Researcher: The target is ribosomal protein S5 from Vandammella animalimorsus.

Target sequence: MGVTTIVQCKGRSYVTNSVGGQRARSTISACMAAARLGKKLLHKDFAGVQRIFDLDLPEHATRWEILSKGGAT

Starting antibody Fv, with heavy (HC) and light (LC) chains each numbered sequentially: VH: EVQLVESGGGLVKPGGSLKLSCAASGFTFSSYPMSWVRQTPEKRLEWVATIYRKGSRTYYPDSVKGRFTISRDNAKNSLYLQMSSLRSEDTAMYYCARLKLRGGRDLGMDYWGQGTSVTVSS VL: EIVLTQSPALMAASPGEKVTITCSVSLSESLQSLFWYQQKSETSPKPWIYGVSNLASGVPVRFSGSGSGTSYSLTISSMEAEDAATYYCQQNQEEPITFGGGTKLEIK

Structure prediction before any mutation:
């Protein structure tokens, strides 16, 4: 499993944890917050995000894998 | 051979209640999340509920939240949907479906039952 | 809530024709949890494509899936009579799980 992030709802926005010194947020969705973080980390190599279902998280938190071009590992 | 067989559908008046069942066989039922998905007379597919392996986590869309309860009995290889406060828009074919997760990744609903019909009408 | 809009709602194709069915997404990011199901008359849906581009078991190789951003497609390289069905896209990136409205594909 590659680089992952956790997104939580804080007020009216979705906010990622800090990964590689970066953080992102979105007022639209958790997916958008994770994707914005992915773009900050990977720039042109960003290929998208994948929801990772993680039952150890609080009910309103979600986990996301950040995907890079050149394939998953 | 994976099989999912729904039952318990029928005709019910608005405001009524109905409990659907899904009998699972051919796989380790307790290892899979399960969902109910319904298909309206207009052929739209609508997700209704998901329950995780041990039943500790359940999820619903706002349209049924508070009215429908998904549950499972892993010892009986059975999935249930308790429906209450039924409305005409709940009229549909109700399918149970197995969710395939691998390493937390959703690989889709890989087996669906044949469905059980629910009609909500005066 | 992620809205999936399929187009066309109804189409017909002759044997051998290339068919493309589109699923448009209300959000503008790449979805990996995007799925396609095939449903024939009087039967339940069957898994067809998962993870945008991976064929489910038993799906003929003339089918492919692609897409990114807000637009995803199911393609049949050469239509066969058995491919006549309704196709639904589905996402599970974010709750609630949502489906597209379906594309009914008929054989000419």
């Amino acid at each position: 499993m590659g680089v992952t992030t956790i997104v939580q709802c804080k007020g009216r926005s979705y906010v990622t944890n800090s990964v590689g010194g970066q953080r992102a947020r979105s007022t639209i969705s958790a997916c958008m917050a994770a994707a914005r973080l992915g773009k900050k980390l990977l720039h042109k190599d960003f290929a998208g995000v994948q929801r990772i279902f993680d039952l150890d998280l609080p009910e309103h938190a979600t986990r996301w894998e950040i995907l890079s071009k050149g394939g998953a590992t | 051979e994976v099989q999912l067989v729904e039952s318990g559908g029928g005709l019910v008046k608005p405001g009524g209640s109905l409990k659907l069942s899904c009998a699972a066989s051919g796989f380790t039922f307790s290892s899979y999340p399960m969902s109910w998905v319904r298909q309206t007379p207009e052929k739209r597919l609508e997700w209704v509920a998901t329950i995780y392996r041990k039943g500790s986590r359940t999820y619903y869309p706002d349209s049924v939240k508070g009215r429908f309860t998904i549950s499972r009995d892993n010892a009986k290889n059975s999935l249930y949907l308790q429906m209450s406060s039924l409305r005409s828009e709940d009229t549909a074919m109700y399918y149970c479906a197995r969710l395939k997760l691998r390493g937390g990744r959703d690989l889709g609903m890989d087996y669906w039952g044949q469905g059980t019909s629910v009609t909500v009408s005066s | 809530e992620i809205v999936l809009t399929q187009s066309p709602a109804l189409m017909a194709a002759s044997p051998g024709e290339k068919v493309t069915i589109t699923c448009s997404v209300s959000l503008s990011e790449s979805l990996q949890s995007l799925f396609w199901y095939q449903q024939k008359s009087e039967t339940s849906p069957k898994p067809w494509i998962y993870g945008v581009s991976n064929l489910a078991s038993g799906v003929p190789v003339r089918f492919s899936g692609s897409g990114s951003g807000t637009s995803y497609s199911l393609t049949i390289s050469s239509m066969e009579a058995e491919d006549a069905a309704t196709y639904y896209c589905q996402q599970n990136q974010e709750e609630p799980i949502t489906f597209g409205g379906g594309t009914k594909l008929e054989i000419k």

Modeller: All structures and binding outcomes here are computed predictions, not assay results.

Researcher: The first mutant is HC R105N, in CDR-H3. The arginine lies against the target's Q50 and I52 and forms a salt bridge with its E65. What happens?

Modeller: Predicted binding is much weaker, and the complex has no reliable pose. Asparagine is short and neutral, so it probably cannot replace arginine's reach or charge.

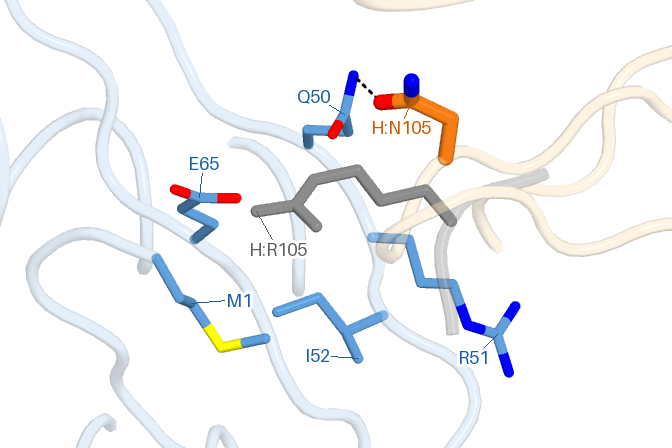
HC R105N near target Q50, I52 and E65, with the old side chain gray, the new one orange and the target's residues blue. In every panel, a dashed line is a polar contact in that particular model; the text counts only contacts that most of the models share.

Researcher: What about HC Y52A with HC G104Y? The tyrosine touches target F53 and L55, and the glycine makes a backbone hydrogen bond with F53.

Modeller: That is a predicted loss, with the binding geometry left uncertain. Removing the ring may cost hydrophobic contact, or replacing glycine may strain the loop.

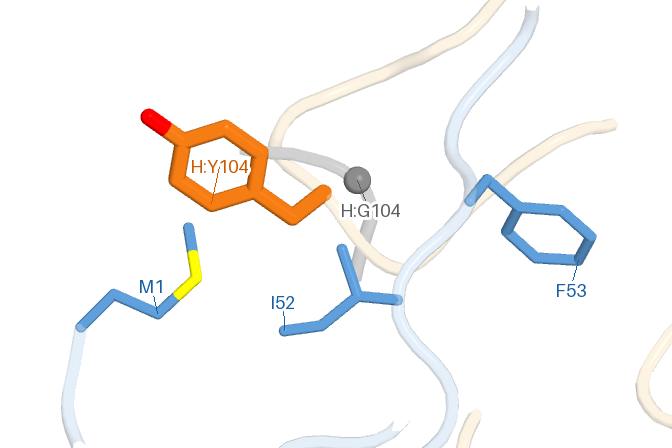
HC G104Y beside target M1, I52 and F53.

Researcher: HC G103F replaces a glycine that only grazes target M1 and I52.

Modeller: Predicted binding is essentially unchanged. The phenylalanine merely brushes I52, so the ring seems to find little to bury against. The starting design remains the current lead.

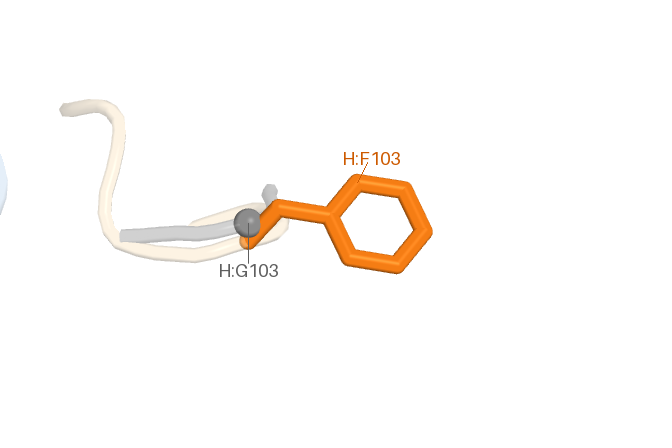
HC G103F, with no target residue close enough to be drawn.

Researcher: In CDR-L1, LC E29 rests against target C31, M32 and A35. How does LC E29V fare?

Modeller: It is expected to help, and becomes the current lead. Valine touches M32 and A35, while LC L27 gains contact with C31 and M32. This helical patch is nonpolar, so it probably suits valine better than a carboxylate that prefers water.

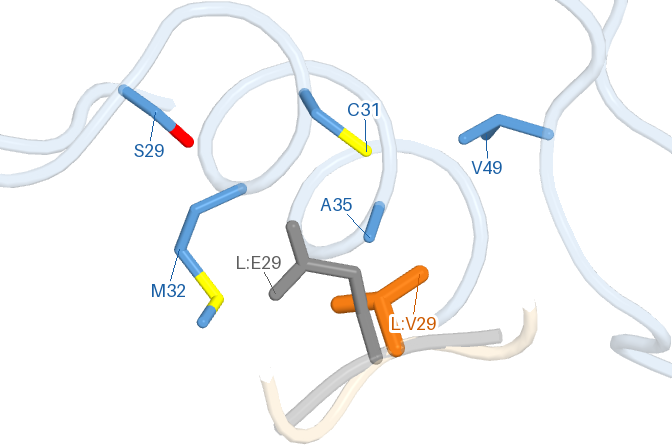
LC E29V beside target C31, M32 and A35.

Researcher: Next come HC R53P, LC Q32R and LC Q93I. HC R53 has no steady contact, and LC Q32 touches target Q50 and L67. LC Q93 meets C31 and W64 and hydrogen-bonds to the V49 backbone.

Modeller: Together they give a predicted loss. The proline makes no steady contact either. The new arginine keeps its neighbours and bonds to the T73 backbone. The isoleucine keeps C31 and W64, and its backbone bonds to R51, but the V49 bond goes. LC L27 and LC V29 lose M32, and HC Y52 loses F53, which may outweigh the new bonds.

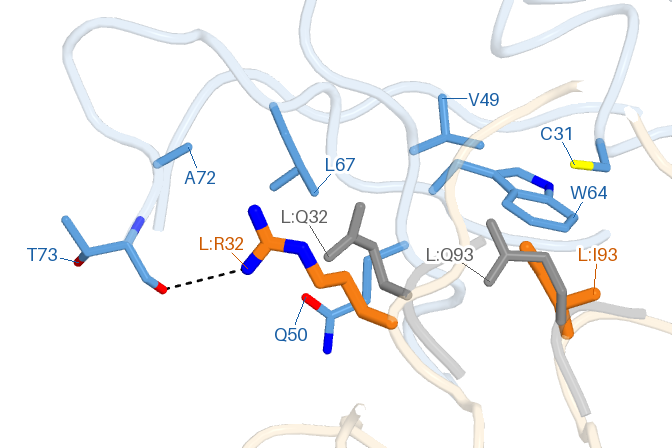
LC Q93I and LC Q32R among target C31, V49, Q50, W64, L67 and T73.

Researcher: And LC N92L, in CDR-L3? The asparagine hardly reaches target F53.

Modeller: It is expected to hurt badly, and no dependable pose emerges. So faint a contact doesn't explain that, though the asparagine may support its own loop.

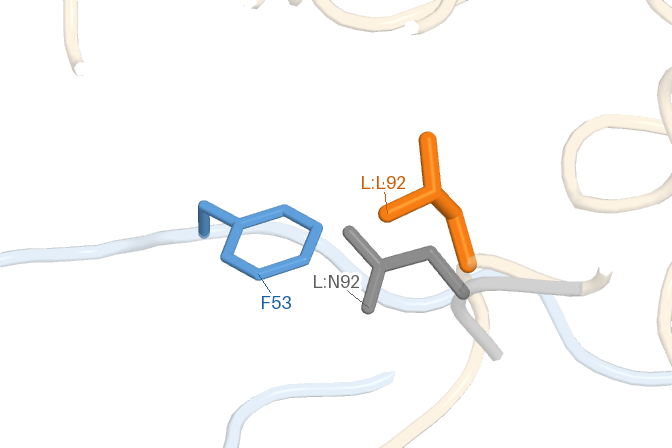
LC N92L near target F53, with the mutant laid onto the earlier design's pose.

Researcher: Consider HC R105K, HC D106L and LC Q32R. HC R105 touches target Q50 and I52 and pairs with E65, HC D106 lies against F53, and LC Q32 meets Q50 and L67.

Modeller: Predicted binding is weaker. Yet all those contacts persist, and LC R32 adds a hydrogen bond to the A47 backbone. The contacts offer no explanation, and no single change can be blamed.

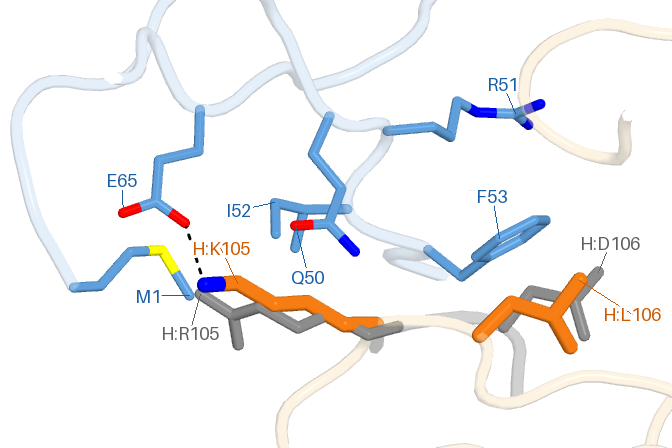
HC R105K and HC D106L near target Q50, I52, F53 and E65.

Researcher: Another mutant combines HC R105F, LC S30Y and LC N92T. The arginine holds its salt bridge to target E65, the serine skims A47 and V49, and the asparagine skims F53.

Modeller: The result is a large predicted loss, without a trustworthy pose. Phenylalanine cannot form the salt bridge, a plausible cause, but either LC change could contribute.

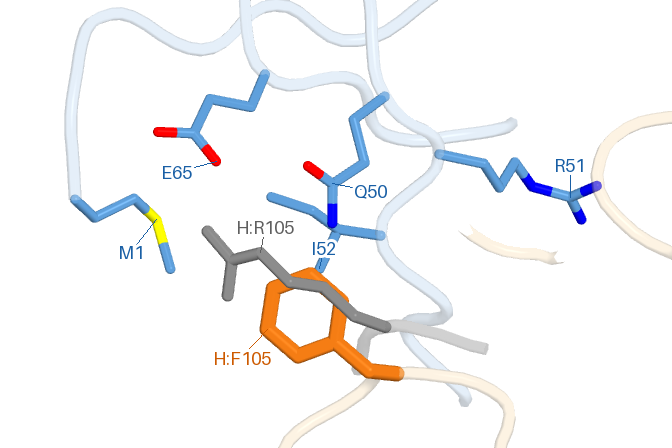
HC R105F near target Q50, I52 and E65.

Researcher: Suppose HC R105K is paired with LC Q93I. The arginine contacts target Q50, I52 and E65, and the glutamine contacts C31, W64 and the V49 backbone.

Modeller: The pair is expected to hurt. Lysine keeps arginine's contacts, salt bridge included. Isoleucine keeps C31 and W64 and trades the V49 bond for one from its backbone to R51. Lysine may be a poorer partner than arginine's broad guanidinium group, but it isn't isolated here. The current lead still carries only LC E29V.

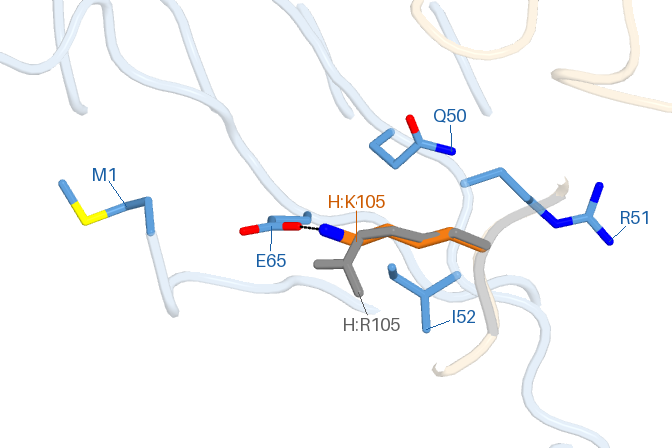
HC R105K beside target Q50, I52 and E65.

Researcher: What of HC R53P with LC L31F? Neither original residue touches the target steadily.

Modeller: They bring a large predicted gain, and both enter the current lead. The proline now meets target L55, as does HC L101, while the phenylalanine only brushes V49 and Q50. LC V29 reaches G48, and LC S30 makes a backbone hydrogen bond with V49. Meanwhile HC Y52 loses F53, HC R57 its bond to the L55 backbone, and HC R105 its contact with Q50.

The loops appear to resettle, covering L55 and pairing with the target's strand. The proline made no steady contact in the earlier combination, so its effect may depend on context, and neither change earns the credit alone.

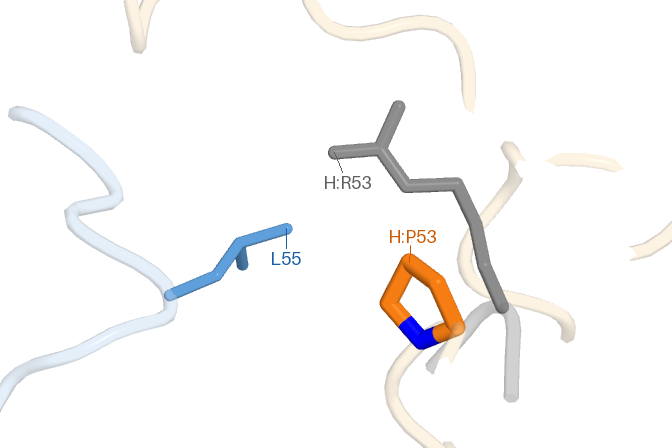
HC R53P beside target L55.

Researcher: HC D106T alters the aspartate that sits against target F53. What follows?

Modeller: Predicted binding is weaker. Threonine still touches F53, and the LC Q93 backbone gains a bond to R51, but LC Q32 loses L67. The aspartate may help shape CDR-H3, although the contacts don't establish that.

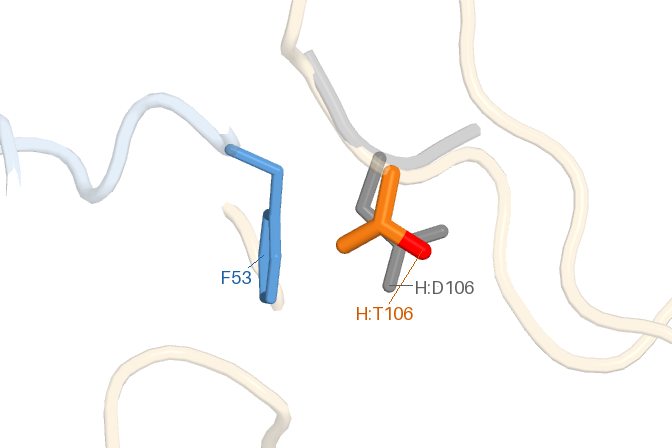
HC D106T beside target F53.

Researcher: Now take HC R105N, LC L27F and LC N92S. In the current lead, the arginine contacts target I52 and E65, the leucine C31, and the asparagine F53.

Modeller: They are expected to hurt greatly. HC N105 touches only Q50, leaving no salt bridge. LC F27 covers C31 and M32, while LC S92 leaves F53 and grazes R51. HC L107 replaces HC D106 against F53, and LC Q32 loses L67. HC R105N alone gave a large predicted loss, so it is the likeliest cause.

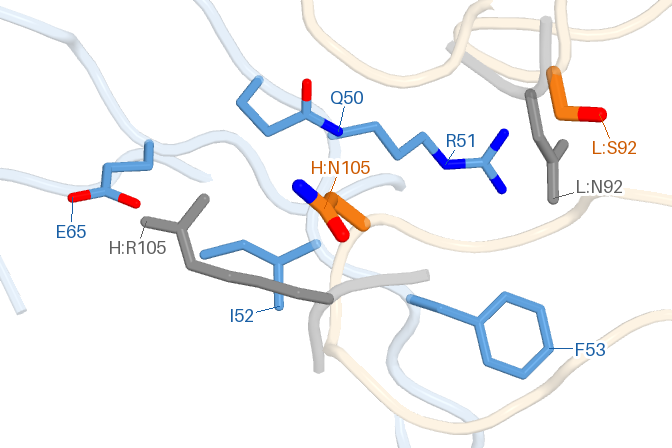
HC R105N and LC N92S near target Q50, R51, I52, F53 and E65.

Researcher: How about HC K100G, LC S33N and LC Q93I? The lysine has no steady contact, and the serine hydrogen-bonds to target Q50. The glutamine touches C31 and W64 and bonds to the V49 and R51 backbones.

Modeller: This is a predicted gain, and all three join the current lead. The glycine has no steady contact either. LC N33 lies against R51 and bonds to its backbone, and LC I93 touches C31, R51 and W64. LC Q32 swaps its backbone bond to Q50 for one to the V49 backbone, while LC V29 loses G48.

A closer fit around R51 may be responsible. LC Q93I also appeared in two predicted losses, so its value may depend on its neighbours.

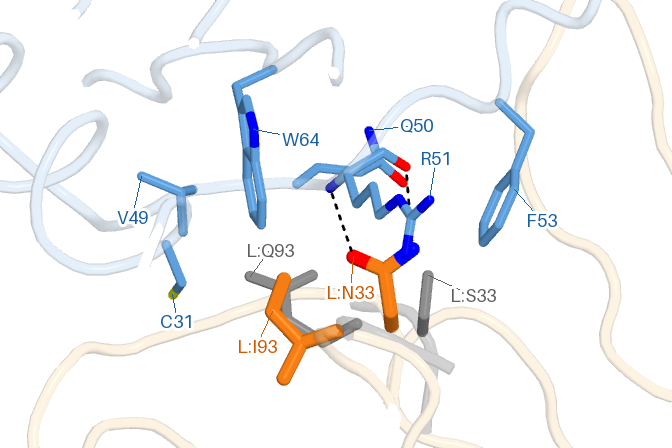
LC Q93I and LC S33N among target C31, V49, Q50, R51 and W64.

Researcher: Next are HC R105Y and LC I93F. The arginine touches target I52 and pairs with E65, and the isoleucine touches C31, R51 and W64.

Modeller: Predicted binding is far weaker. Tyrosine meets M1 and Q50 and hydrogen-bonds to E65, but leaves I52. Phenylalanine keeps C31 and W64 but loses R51. A neutral hydrogen bond is probably a poor substitute for the salt bridge, though the bulkier LC residue may matter too.

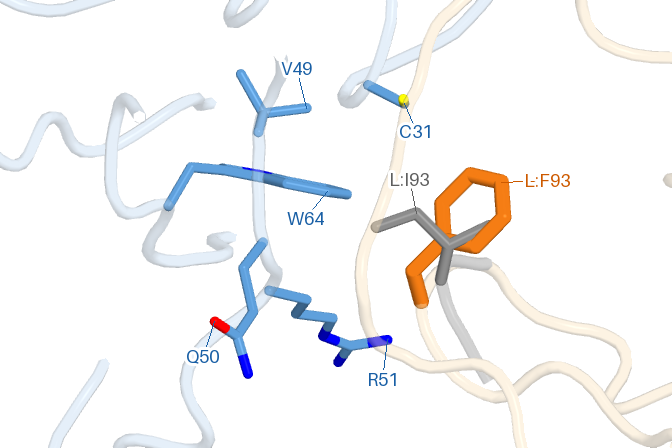
LC I93F near target C31, R51 and W64.

Researcher: And HC D106L with LC N33V? The aspartate contacts target F53, and the asparagine lies against R51 and bonds to its backbone.

Modeller: A large predicted loss follows. Leucine keeps F53, but valine moves to Q50. LC Q32 loses its V49 bond and LC I93 loses R51, although HC Y52 regains F53 and HC R105 regains Q50. Valine's side chain cannot hydrogen-bond, which may loosen the grip on this strand, but the leucine could share the blame.

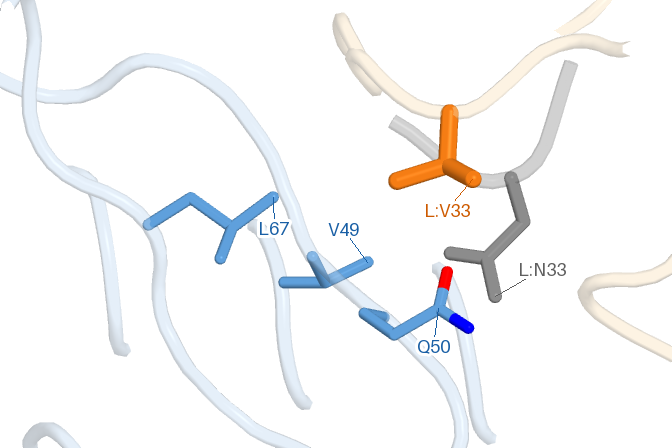
LC N33V near target V49, Q50 and L67, with the old binder laid onto the new pose.

Researcher: Which design is best overall?

Modeller: It is the current lead, carrying HC R53P, HC K100G, LC E29V, LC L31F, LC S33N and LC Q93I. Its predicted binding is much stronger than the starting design's, and its modelled interface is confident.

Final sequence: VH: EVQLVESGGGLVKPGGSLKLSCAASGFTFSSYPMSWVRQTPEKRLEWVATIYPKGSRTYYPDSVKGRFTISRDNAKNSLYLQMSSLRSEDTAMYYCARLGLRGGRDLGMDYWGQGTSVTVSS VL: EIVLTQSPALMAASPGEKVTITCSVSLSVSFQNLFWYQQKSETSPKPWIYGVSNLASGVPVRFSGSGSGTSYSLTISSMEAEDAATYYCQQNIEEPITFGGGTKLEIK

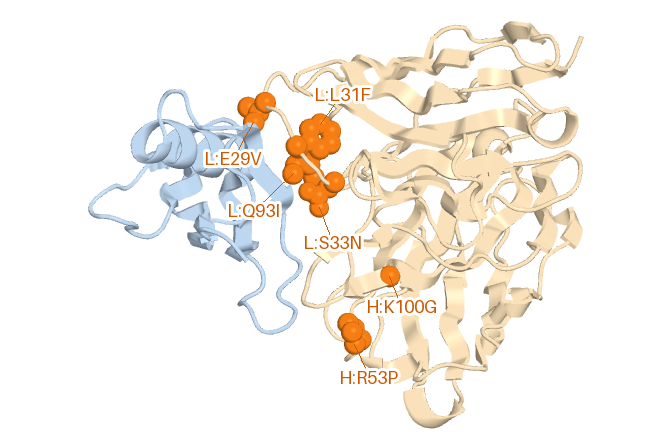
The whole final complex, with the target pale blue, the binder pale orange and side chains that differ from the start as orange spheres.

Researcher: What does this target want from a binder?

Modeller: The predictions favor arginine at HC 105, against target I52 and paired with E65. They favor nonpolar cover on two patches: LC L27, LC V29 and LC I93 around target C31, M32, A35 and W64, and HC Y52, HC P53 and HC L101 around F53 and L55.

Hydrogen bonds to the target's backbone complete the modelled interface: LC S30 and LC Q32 to V49, LC N33 to R51, HC G104 to F53, and HC R57 to L57. LC E95 adds a salt bridge with R51.

The predictions argue against glutamate at LC 29 and against replacing HC R105, HC D106 or LC N92. Arginine at LC 32, valine at LC 33, phenylalanine at LC 93, alanine at HC 52 and tyrosine at HC 104 also look unfavorable, though each appears only in combination.